The surface this antibody covers is mostly helical and highly charged, with a row of glutamates beside a cluster of arginines, a few leucines and histidines, and a short loop. It belongs to a DUF465 domain-containing protein from Pseudomonadota.

Target: MTHTPHELAEEFPEKADLIHKLKETDAHFAKLAEEYHELNREVHRLETRVEASSEEHEEELRKKRMALKDQIAAMLAKAD

Starting antibody Fv: VH: QITLKESGPTLVKPTQTLTLTCTFSGFPDGHPVIQGSWIRQPPGKALEWLASIRITDYQYYNPSLKSRLTVTKDTSKNQVVLTMTNMDPVDTATYYCARIYSDILDYWGQGTLVTVSS VL: DIQMTQSPSSLSTSVGDRVTITCRASQDIDDDLAWYQQKPGKAPKLLIYDADKLQSGVASRFSGSGSGTDFTFTISSLQPEDVATYFCQQDFTNQWTFGQGTKLEIK

Backbone model:
């Protein structure tokens, strides 16, 4: 799979060092970051693969990605 | 160290339903991100992907077997469960579970041989 | 329904030889291809992912190359412990498929 857009470093470019630090020091943050990565890859596969997928399914996953991103953003703001 | 282990019956009769459980263990925080696949291998033959369940609980199935397969997970027990209906002697195989991480199967269970015979 | 075809089906060669196995996809799968080693009675082990990336802990004599439809797996210098069956697998779609396998033996 080529470049996967929307990874955390791209979504929070000014907080890359904090993300790296929290992944090493906060087990809950590390789990959420891993969940985000896996969900983002699933969304990217559905958006870029040649086989058909339900528009409803893709939109549901994009919404879940946004919700998880918001949760991560709240943790980053609190730690900042 | 992450480990996966398959459990379930090793002998089933034709027409019976097979249920196999994959248990994930060895995660550092004790609360793993669970997503996995089931793959089978008839004796001396190629690997055949059966089903996957992703982080979102969304399920993907081998289209030739889809009507017979159900995959679920229970994150409170760190388990992924495969159900396969209407078993036949041609379904005799070693059944593996494996973890999906970044779209690769990086950890595999040891496998369990399921024999389907009268 | 992406078909993966491996060649050869079996191979017998000598310790120290260079081994080449190929895998062809029935359609363009970009670089979304993995190679697995399976020793008798054991589960498969991931060696190569994304066509050319070596998995952690895997010996450097193993390598992969290719993109699109044609992929190559290479053992630069065959060792006795490399006797196994090797499988390719595409992960381009969510309907994963494996090649039929290549059985590698030592003369």
């Amino acid at each position: 799979m080529t470049h996967t857009p929307h990874e955390l470093a791209e979504e929070f470019p000014e907080k890359a060092d904090l993300i790296h630090k929290l992944k090493e020091t906060d087990a809950h943050f590390a789990k959420l970051a891993e969940e985000y990565h896996e969900l983002n890859r699933e969304v990217h596969r559905l958006e870029t693969r040649v086989e058909a997928s339900s528009e409803e399914h893709e939109e549901e996953l994009r919404k879940k990605r946004m919700a998880l991103k918001d949760q991560i953003a709240a943790m980053l703001a609190k730690a900042d | 160290q992450i480990t996966l282990k398959e459990s379930g019956p090793t002998l089933v009769k034709p027409t019976q339903t097979l249920t196999l459980t994959c248990t994930f263990s060895g995660f550092p925080d004790g609360h793993p991100v669970i997503q996995g696949s089931w793959i089978r291998q008839p004796p001396g033959k190629a690997l055949e992907w059966l089903a996957s369940i992703r982080i979102t609980d969304y399920q993907y199935y081998n289209p030739s077997l889809k009507s017979r397969l159900t995959v679920t997970k229970d994150t409170s027990k760190n388990q992924v469960v495969l159900t396969m209906t209407n078993m036949d002697p041609v379904d005799t195989a070693t059944y593996y579970c494996a973890r999906i991480y970044s779209d690769i199967l990086d950890y595999w269970g040891q496998g369990t041989l399921v024999t389907v015979s009268s | 329904d992406i078909q993966m075809t491996q060649s050869p089906s079996s191979l017998s060669t000598s310790v120290g030889d260079r081994v080449t196995i190929t895998c062809r996809a029935s359609q363009d799968i970009d670089d979304d291809l993995a190679w697995y080693q399976q020793k008798p009675g054991k589960a498969p082990k991931l060696l190569i992912y994304d066509a050319d990336k070596l998995q952690s802990g895997v010996a450097s004599r193993f390598s992969g190359s290719g993109s699109g439809t044609d992929f190559t797996f290479t053992i630069s210098s065959l060792q006795p412990e490399d006797v196994a069956t090797y499988f390719c697998q595409q992960d381009f779609t969510n309907q994963w498929t494996f090649g039929q396998g290549t059985k590698l033996e030592i003369k």

Antibody residues are marked HC (heavy chain) or LC (light chain), and unmarked residues are the target's. Numbering is sequential along each chain. All structures and outcomes here are computed predictions, untested by experiment. Each mutant is built on and compared with the reference, the best design so far.

## Mutant 1: HC 31 and 58

Swapping HC histidine 31 to aspartate and HC tyrosine 58 to phenylalanine leaves predicted binding about the same. HC Asp31 forms a salt bridge with Lys31, which the histidine only grazes, and either ring at HC 58 rests against His57. The added charge pair brings no evident benefit, and the starting design remains the reference.

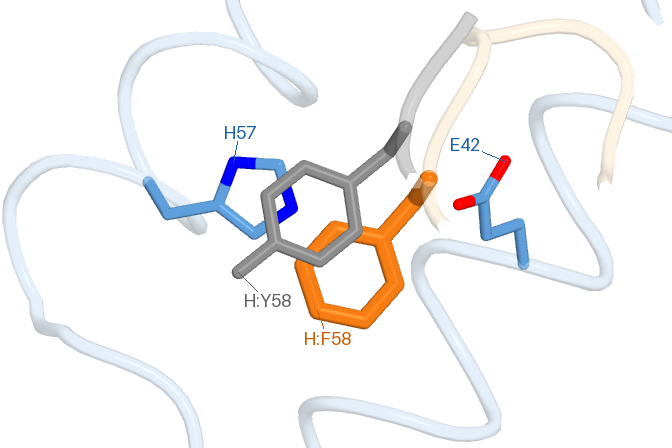
HC tyrosine 58 to phenylalanine near Glu42 and His57, with the old side chain gray, the new one orange and target residues blue. Each close-up shows one of several predicted models, with close polar atoms joined by dashes; a bond that most other predictions lack is treated as absent in the text.

## Mutant 2: HC 32 and 103

HC proline 32 to tyrosine, with HC aspartate 103 to glutamine, has a neutral predicted effect, and neither is kept. HC Tyr32 gains contact with Lys31, while HC Gln103 stays against Arg45 but loses the aspartate's salt bridges to Arg41 and Arg45. Either those bridges are dispensable or other contacts compensate.

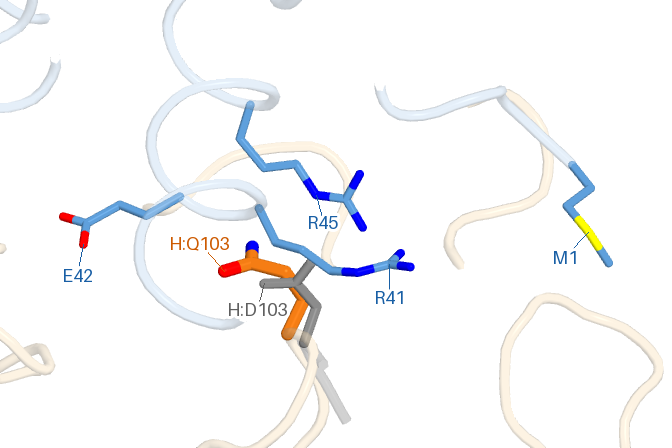
HC aspartate 103 to glutamine, with Arg41, Glu42 and Arg45.

## Mutant 3: HC 32 and 102

With HC proline 32 to glutamine and HC serine 102 to asparagine, the modelled interface holds level and the reference stands. HC Gln32 finds no lasting partner. HC Asn102 repeats the serine's hydrogen bond to His37 and its backbone bond to Glu38, which may explain the tie.

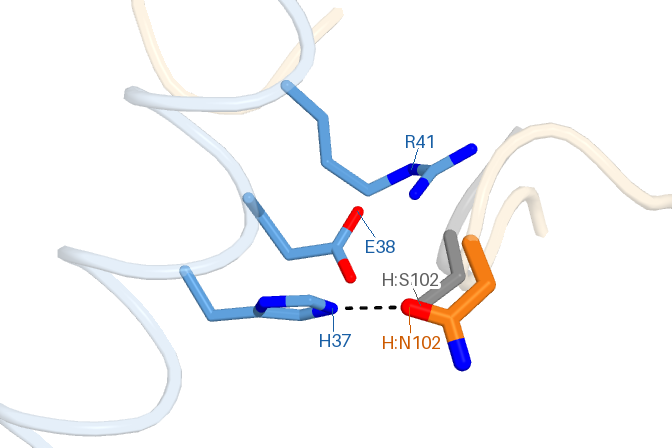
HC serine 102 to asparagine, with His37, Glu38 and Arg41.

## Mutant 4: LC 92

LC phenylalanine 92 to tyrosine gives a predicted gain and becomes the reference. In this CDR-L3 position, phenylalanine lies against Val50, whereas tyrosine lies against Arg49 and makes backbone hydrogen bonds with Arg45 and Arg49. LC Asn94 also gains a bond to Glu51. The benefit may come from a better-seated loop more than from the added hydroxyl directly.

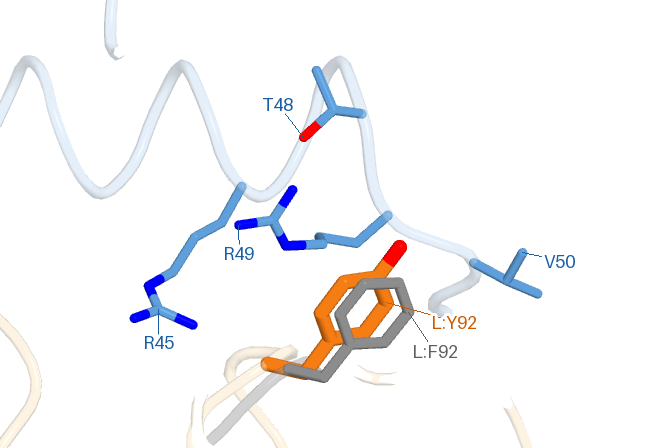
LC phenylalanine 92 to tyrosine, with Arg45, Arg49 and Val50.

## Mutant 5: HC 56

HC threonine 56 to serine makes no appreciable predicted difference and is set aside. The threonine, in CDR-H2, touches Leu39 and Lys64. Serine, one methyl smaller, touches Leu61 instead and hydrogen-bonds to Glu42 and, through the backbone, Lys64, apparently an even trade.

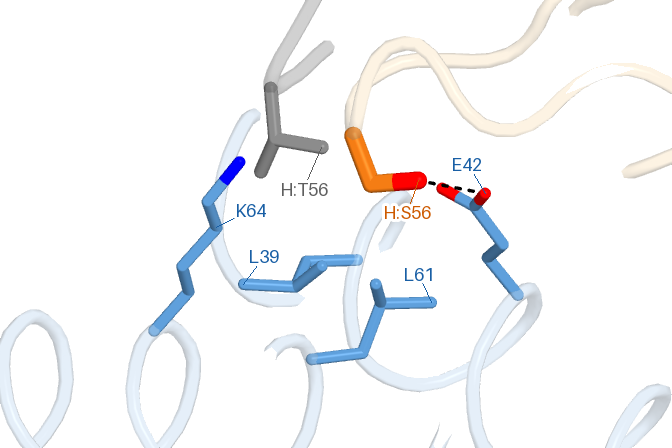
HC threonine 56 to serine, with Leu39, Glu42, Leu61 and Lys64.

## Mutant 6: HC 101

On swapping HC tyrosine 101 to lysine, the modelled interface improves, making this the reference. The tyrosine in CDR-H3 leans on Glu34, while lysine only brushes Glu34 and Glu38, so direct contacts do not explain the gain. A positive charge near these glutamates may supply longer-range attraction.

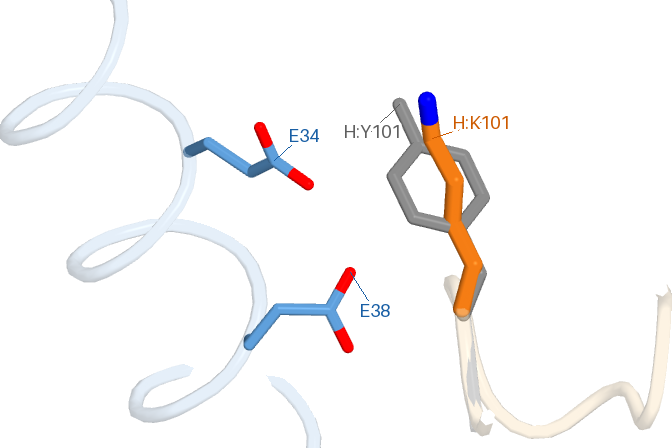
HC tyrosine 101 to lysine, with Glu34 and Glu38.

## Mutant 7: HC 55 and LC 95

The mutant combining HC isoleucine 55 to valine and LC glutamine 95 to proline is predicted to bind more tightly, and both swaps enter the reference. Isoleucine contacts only Glu35, but the smaller valine fits against Glu35, Glu38 and Leu39, and neighbouring HC Thr56 gains a hydrogen bond to Glu42. LC Pro95 gives up a faint contact with Glu51, though it may stiffen its loop. Neither swap can be credited alone.

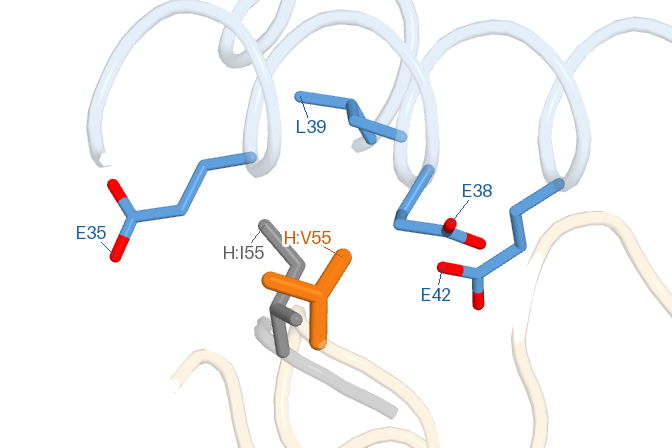
HC isoleucine 55 to valine, with Glu35, Glu38, Leu39 and Glu42.

## Mutant 8: HC 31 and 56

HC histidine 31 to tyrosine plus HC threonine 56 to serine yields neither a predicted gain nor a loss, so the reference stays. Both rings at HC 31 meet Lys31. HC Ser56 loses Leu39 but retains the Glu42 bond and the Leu61 contact, again suggesting that the methyl group matters little.

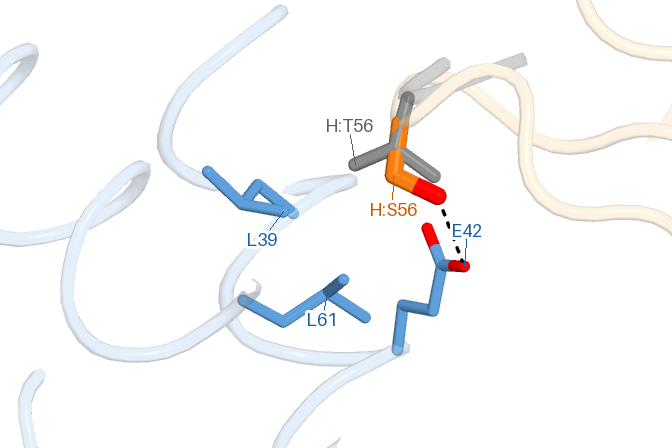
HC threonine 56 to serine, with Leu39, Glu42 and Leu61.

## Mutant 9: HC 102

Predicted binding is essentially unchanged by HC serine 102 to glutamine, which is not retained. The longer side chain spreads over His37, Glu38 and Arg41 and adds hydrogen bonds to the first two, but the backbone bond to Arg41 disappears. The cost of ordering a flexible side chain may also offset the additions.

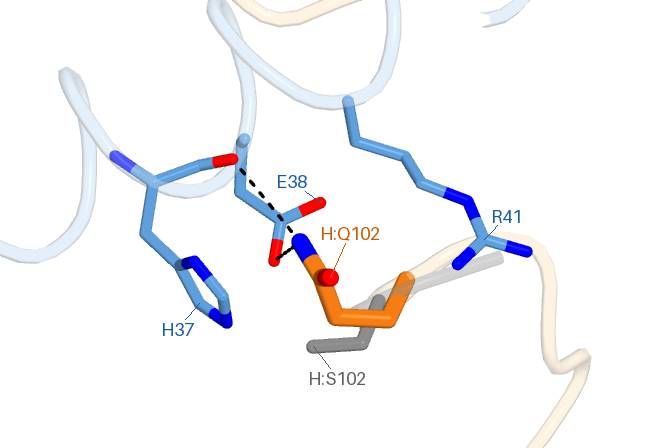
HC serine 102 to glutamine, with His37, Glu38 and Arg41.

## Mutant 10: HC 102

For HC serine 102 to tyrosine, the predicted effect is negative, and serine stays. The ring presses against His37 and Arg41 without the serine's hydrogen bonds to either, and a new salt bridge from HC Lys101 to Glu34 does not compensate. Serine, asparagine and glutamine all bond to His37, so losing that bond is a plausible cause.

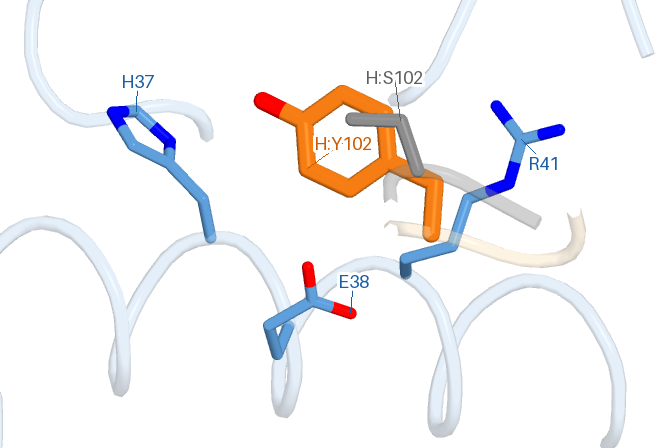
HC serine 102 to tyrosine, with His37, Glu38 and Arg41.

## Mutant 11: LC 96

LC tryptophan 96 to glutamine leaves the modelled interface on a par with the reference, which is kept. The indole's packing against Arg45 dwindles to a glancing touch, and HC Ser102 loses Arg41. New salt bridges, from LC Asp91 to Arg45 and HC Lys101 to Glu34, may make up the difference.

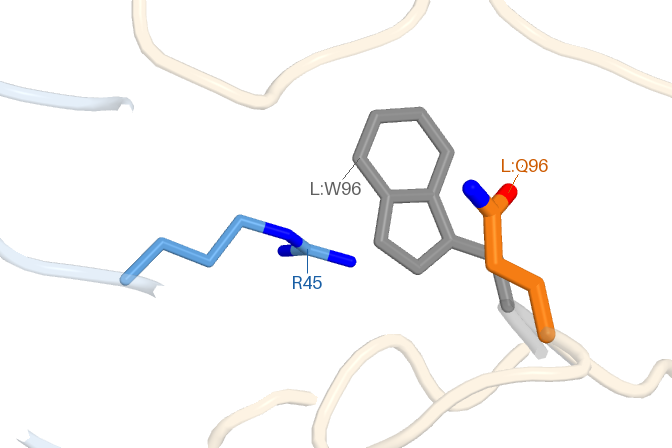
LC tryptophan 96 to glutamine, with Arg45.

## Mutant 12: HC 55 and 56

Together, HC valine 55 to histidine and HC threonine 56 to lysine produce a predicted loss and are dropped. HC His55 hydrogen-bonds to Glu35 but leaves Glu38 and Leu39. HC Lys56 abandons Leu39, Glu42 and Leu61 to lie against the like-charged Lys64. One or both larger side chains probably fit this patch poorly.

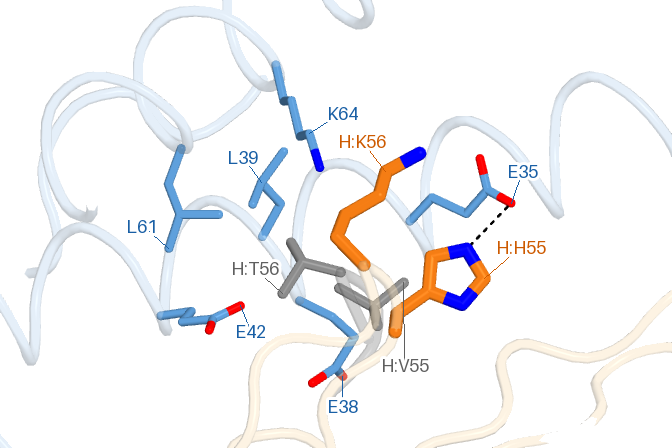
HC valine 55 to histidine and HC threonine 56 to lysine, with Glu35, Leu39, Glu42 and Lys64.

## Mutant 13: HC 101 and 103

With HC lysine 101 to valine and HC aspartate 103 to isoleucine, the modelled interface deteriorates sharply, and the reference stands. Valine removes the positive charge near Glu34 and Glu38. Isoleucine still touches Arg45 but cannot form salt bridges to it or Arg41, and HC Thr56 loses Glu42. Mutant 2 tolerates losing the same bridges, so the cause may lie in the missing lysine, in placing hydrocarbon against charged groups, or in both.

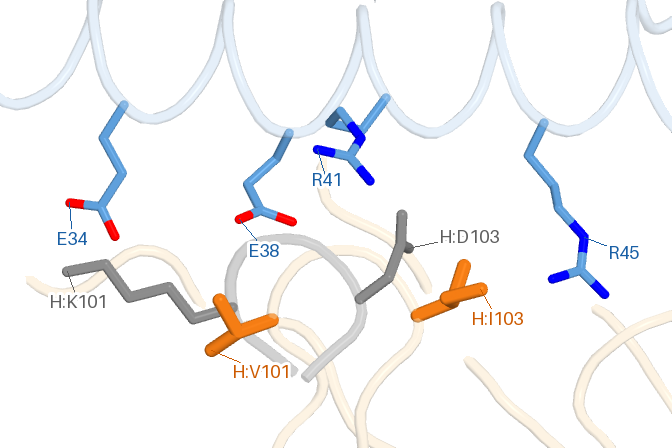
HC lysine 101 to valine and HC aspartate 103 to isoleucine, with Glu34, Glu38, Arg41 and Arg45.

## Mutant 14: HC 55

HC valine 55 to alanine is predicted to bind about as tightly as the reference, and valine is retained. Alanine has no stable hold on Glu35, Glu38 or Leu39, so contacts alone do not explain the tie. Avoiding bulk here may matter more than the packing valine provides.

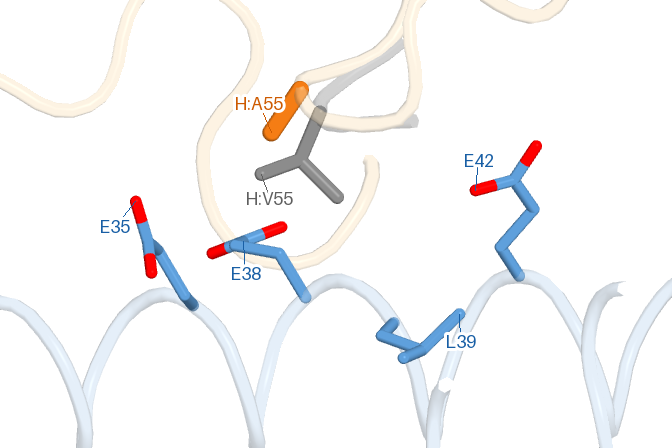
HC valine 55 to alanine, with Glu35, Glu38 and Leu39.

## Mutant 15: HC 58 and LC 96

Carrying HC tyrosine 58 to asparagine and LC tryptophan 96 to aspartate, this mutant is predicted to bind more weakly and is set aside. HC Asn58 replaces ring packing on His57 with hydrogen bonds to His57 and Glu42, while HC Tyr60 loses its own bond to His57. LC Asp96 hardly reaches Arg45 despite its opposite charge. Since glutamine is tolerated at LC 96, suspicion falls on the lost HC ring or the new aspartate.

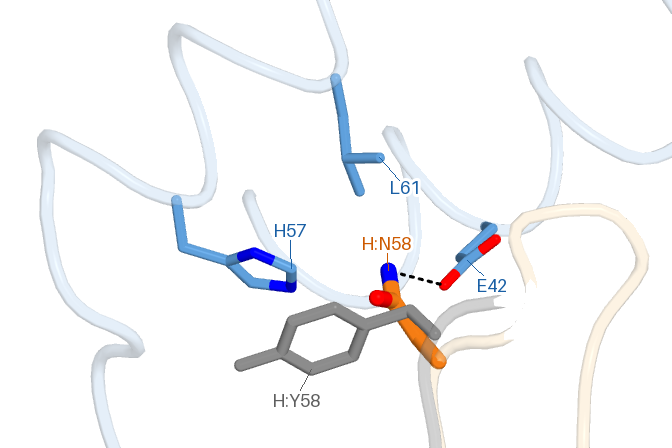
HC tyrosine 58 to asparagine, with Glu42, His57 and Leu61.

## The resulting design

The best design is mutant 7, which carries HC isoleucine 55 to valine, HC tyrosine 101 to lysine, LC phenylalanine 92 to tyrosine and LC glutamine 95 to proline. Its predicted gain over the start is large, and its interface is modelled with moderate confidence.

Final Fv: VH: QITLKESGPTLVKPTQTLTLTCTFSGFPDGHPVIQGSWIRQPPGKALEWLASIRVTDYQYYNPSLKSRLTVTKDTSKNQVVLTMTNMDPVDTATYYCARIKSDILDYWGQGTLVTVSS VL: DIQMTQSPSSLSTSVGDRVTITCRASQDIDDDLAWYQQKPGKAPKLLIYDADKLQSGVASRFSGSGSGTDFTFTISSLQPEDVATYFCQQDYTNPWTFGQGTKLEIK

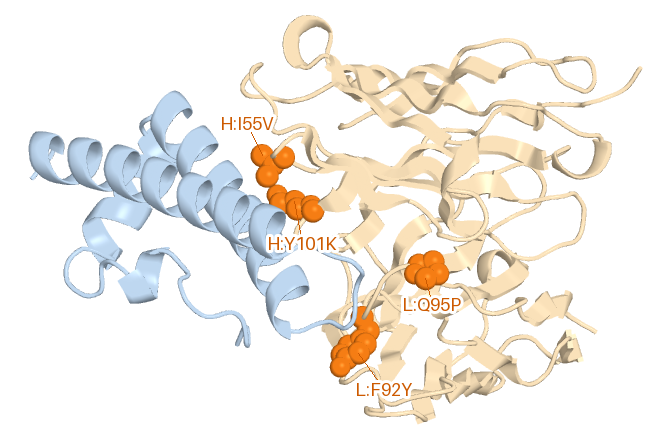
The final complex, with the target pale blue, the antibody pale orange and side chains that differ from the start as orange spheres.

## What the target favors

The predictions favor a binder that matches the target's charges locally. In CDR-H3, that means lysine at HC 101 near the glutamates, a hydrogen-bond partner for His37 at HC 102 (serine, asparagine or glutamine), and aspartate, or perhaps glutamine, at HC 103 facing the arginines. In CDR-H2, they favor a compact residue at HC 55, a small hydroxyl side chain at HC 56 for Glu42, and probably an aromatic ring at HC 58 against His57. In CDR-L3, tyrosine at LC 92 suits Arg49, while proline at LC 95 is supported only alongside HC Val55. HC Gln35 and HC Tyr60 also hydrogen-bond to the glutamate row, though neither is varied.

The predictions argue against tyrosine at HC 102, bulky residues at both HC 55 and 56, aliphatic residues at both HC 101 and 103, and small polar replacements for both rings at HC 58 and LC 96.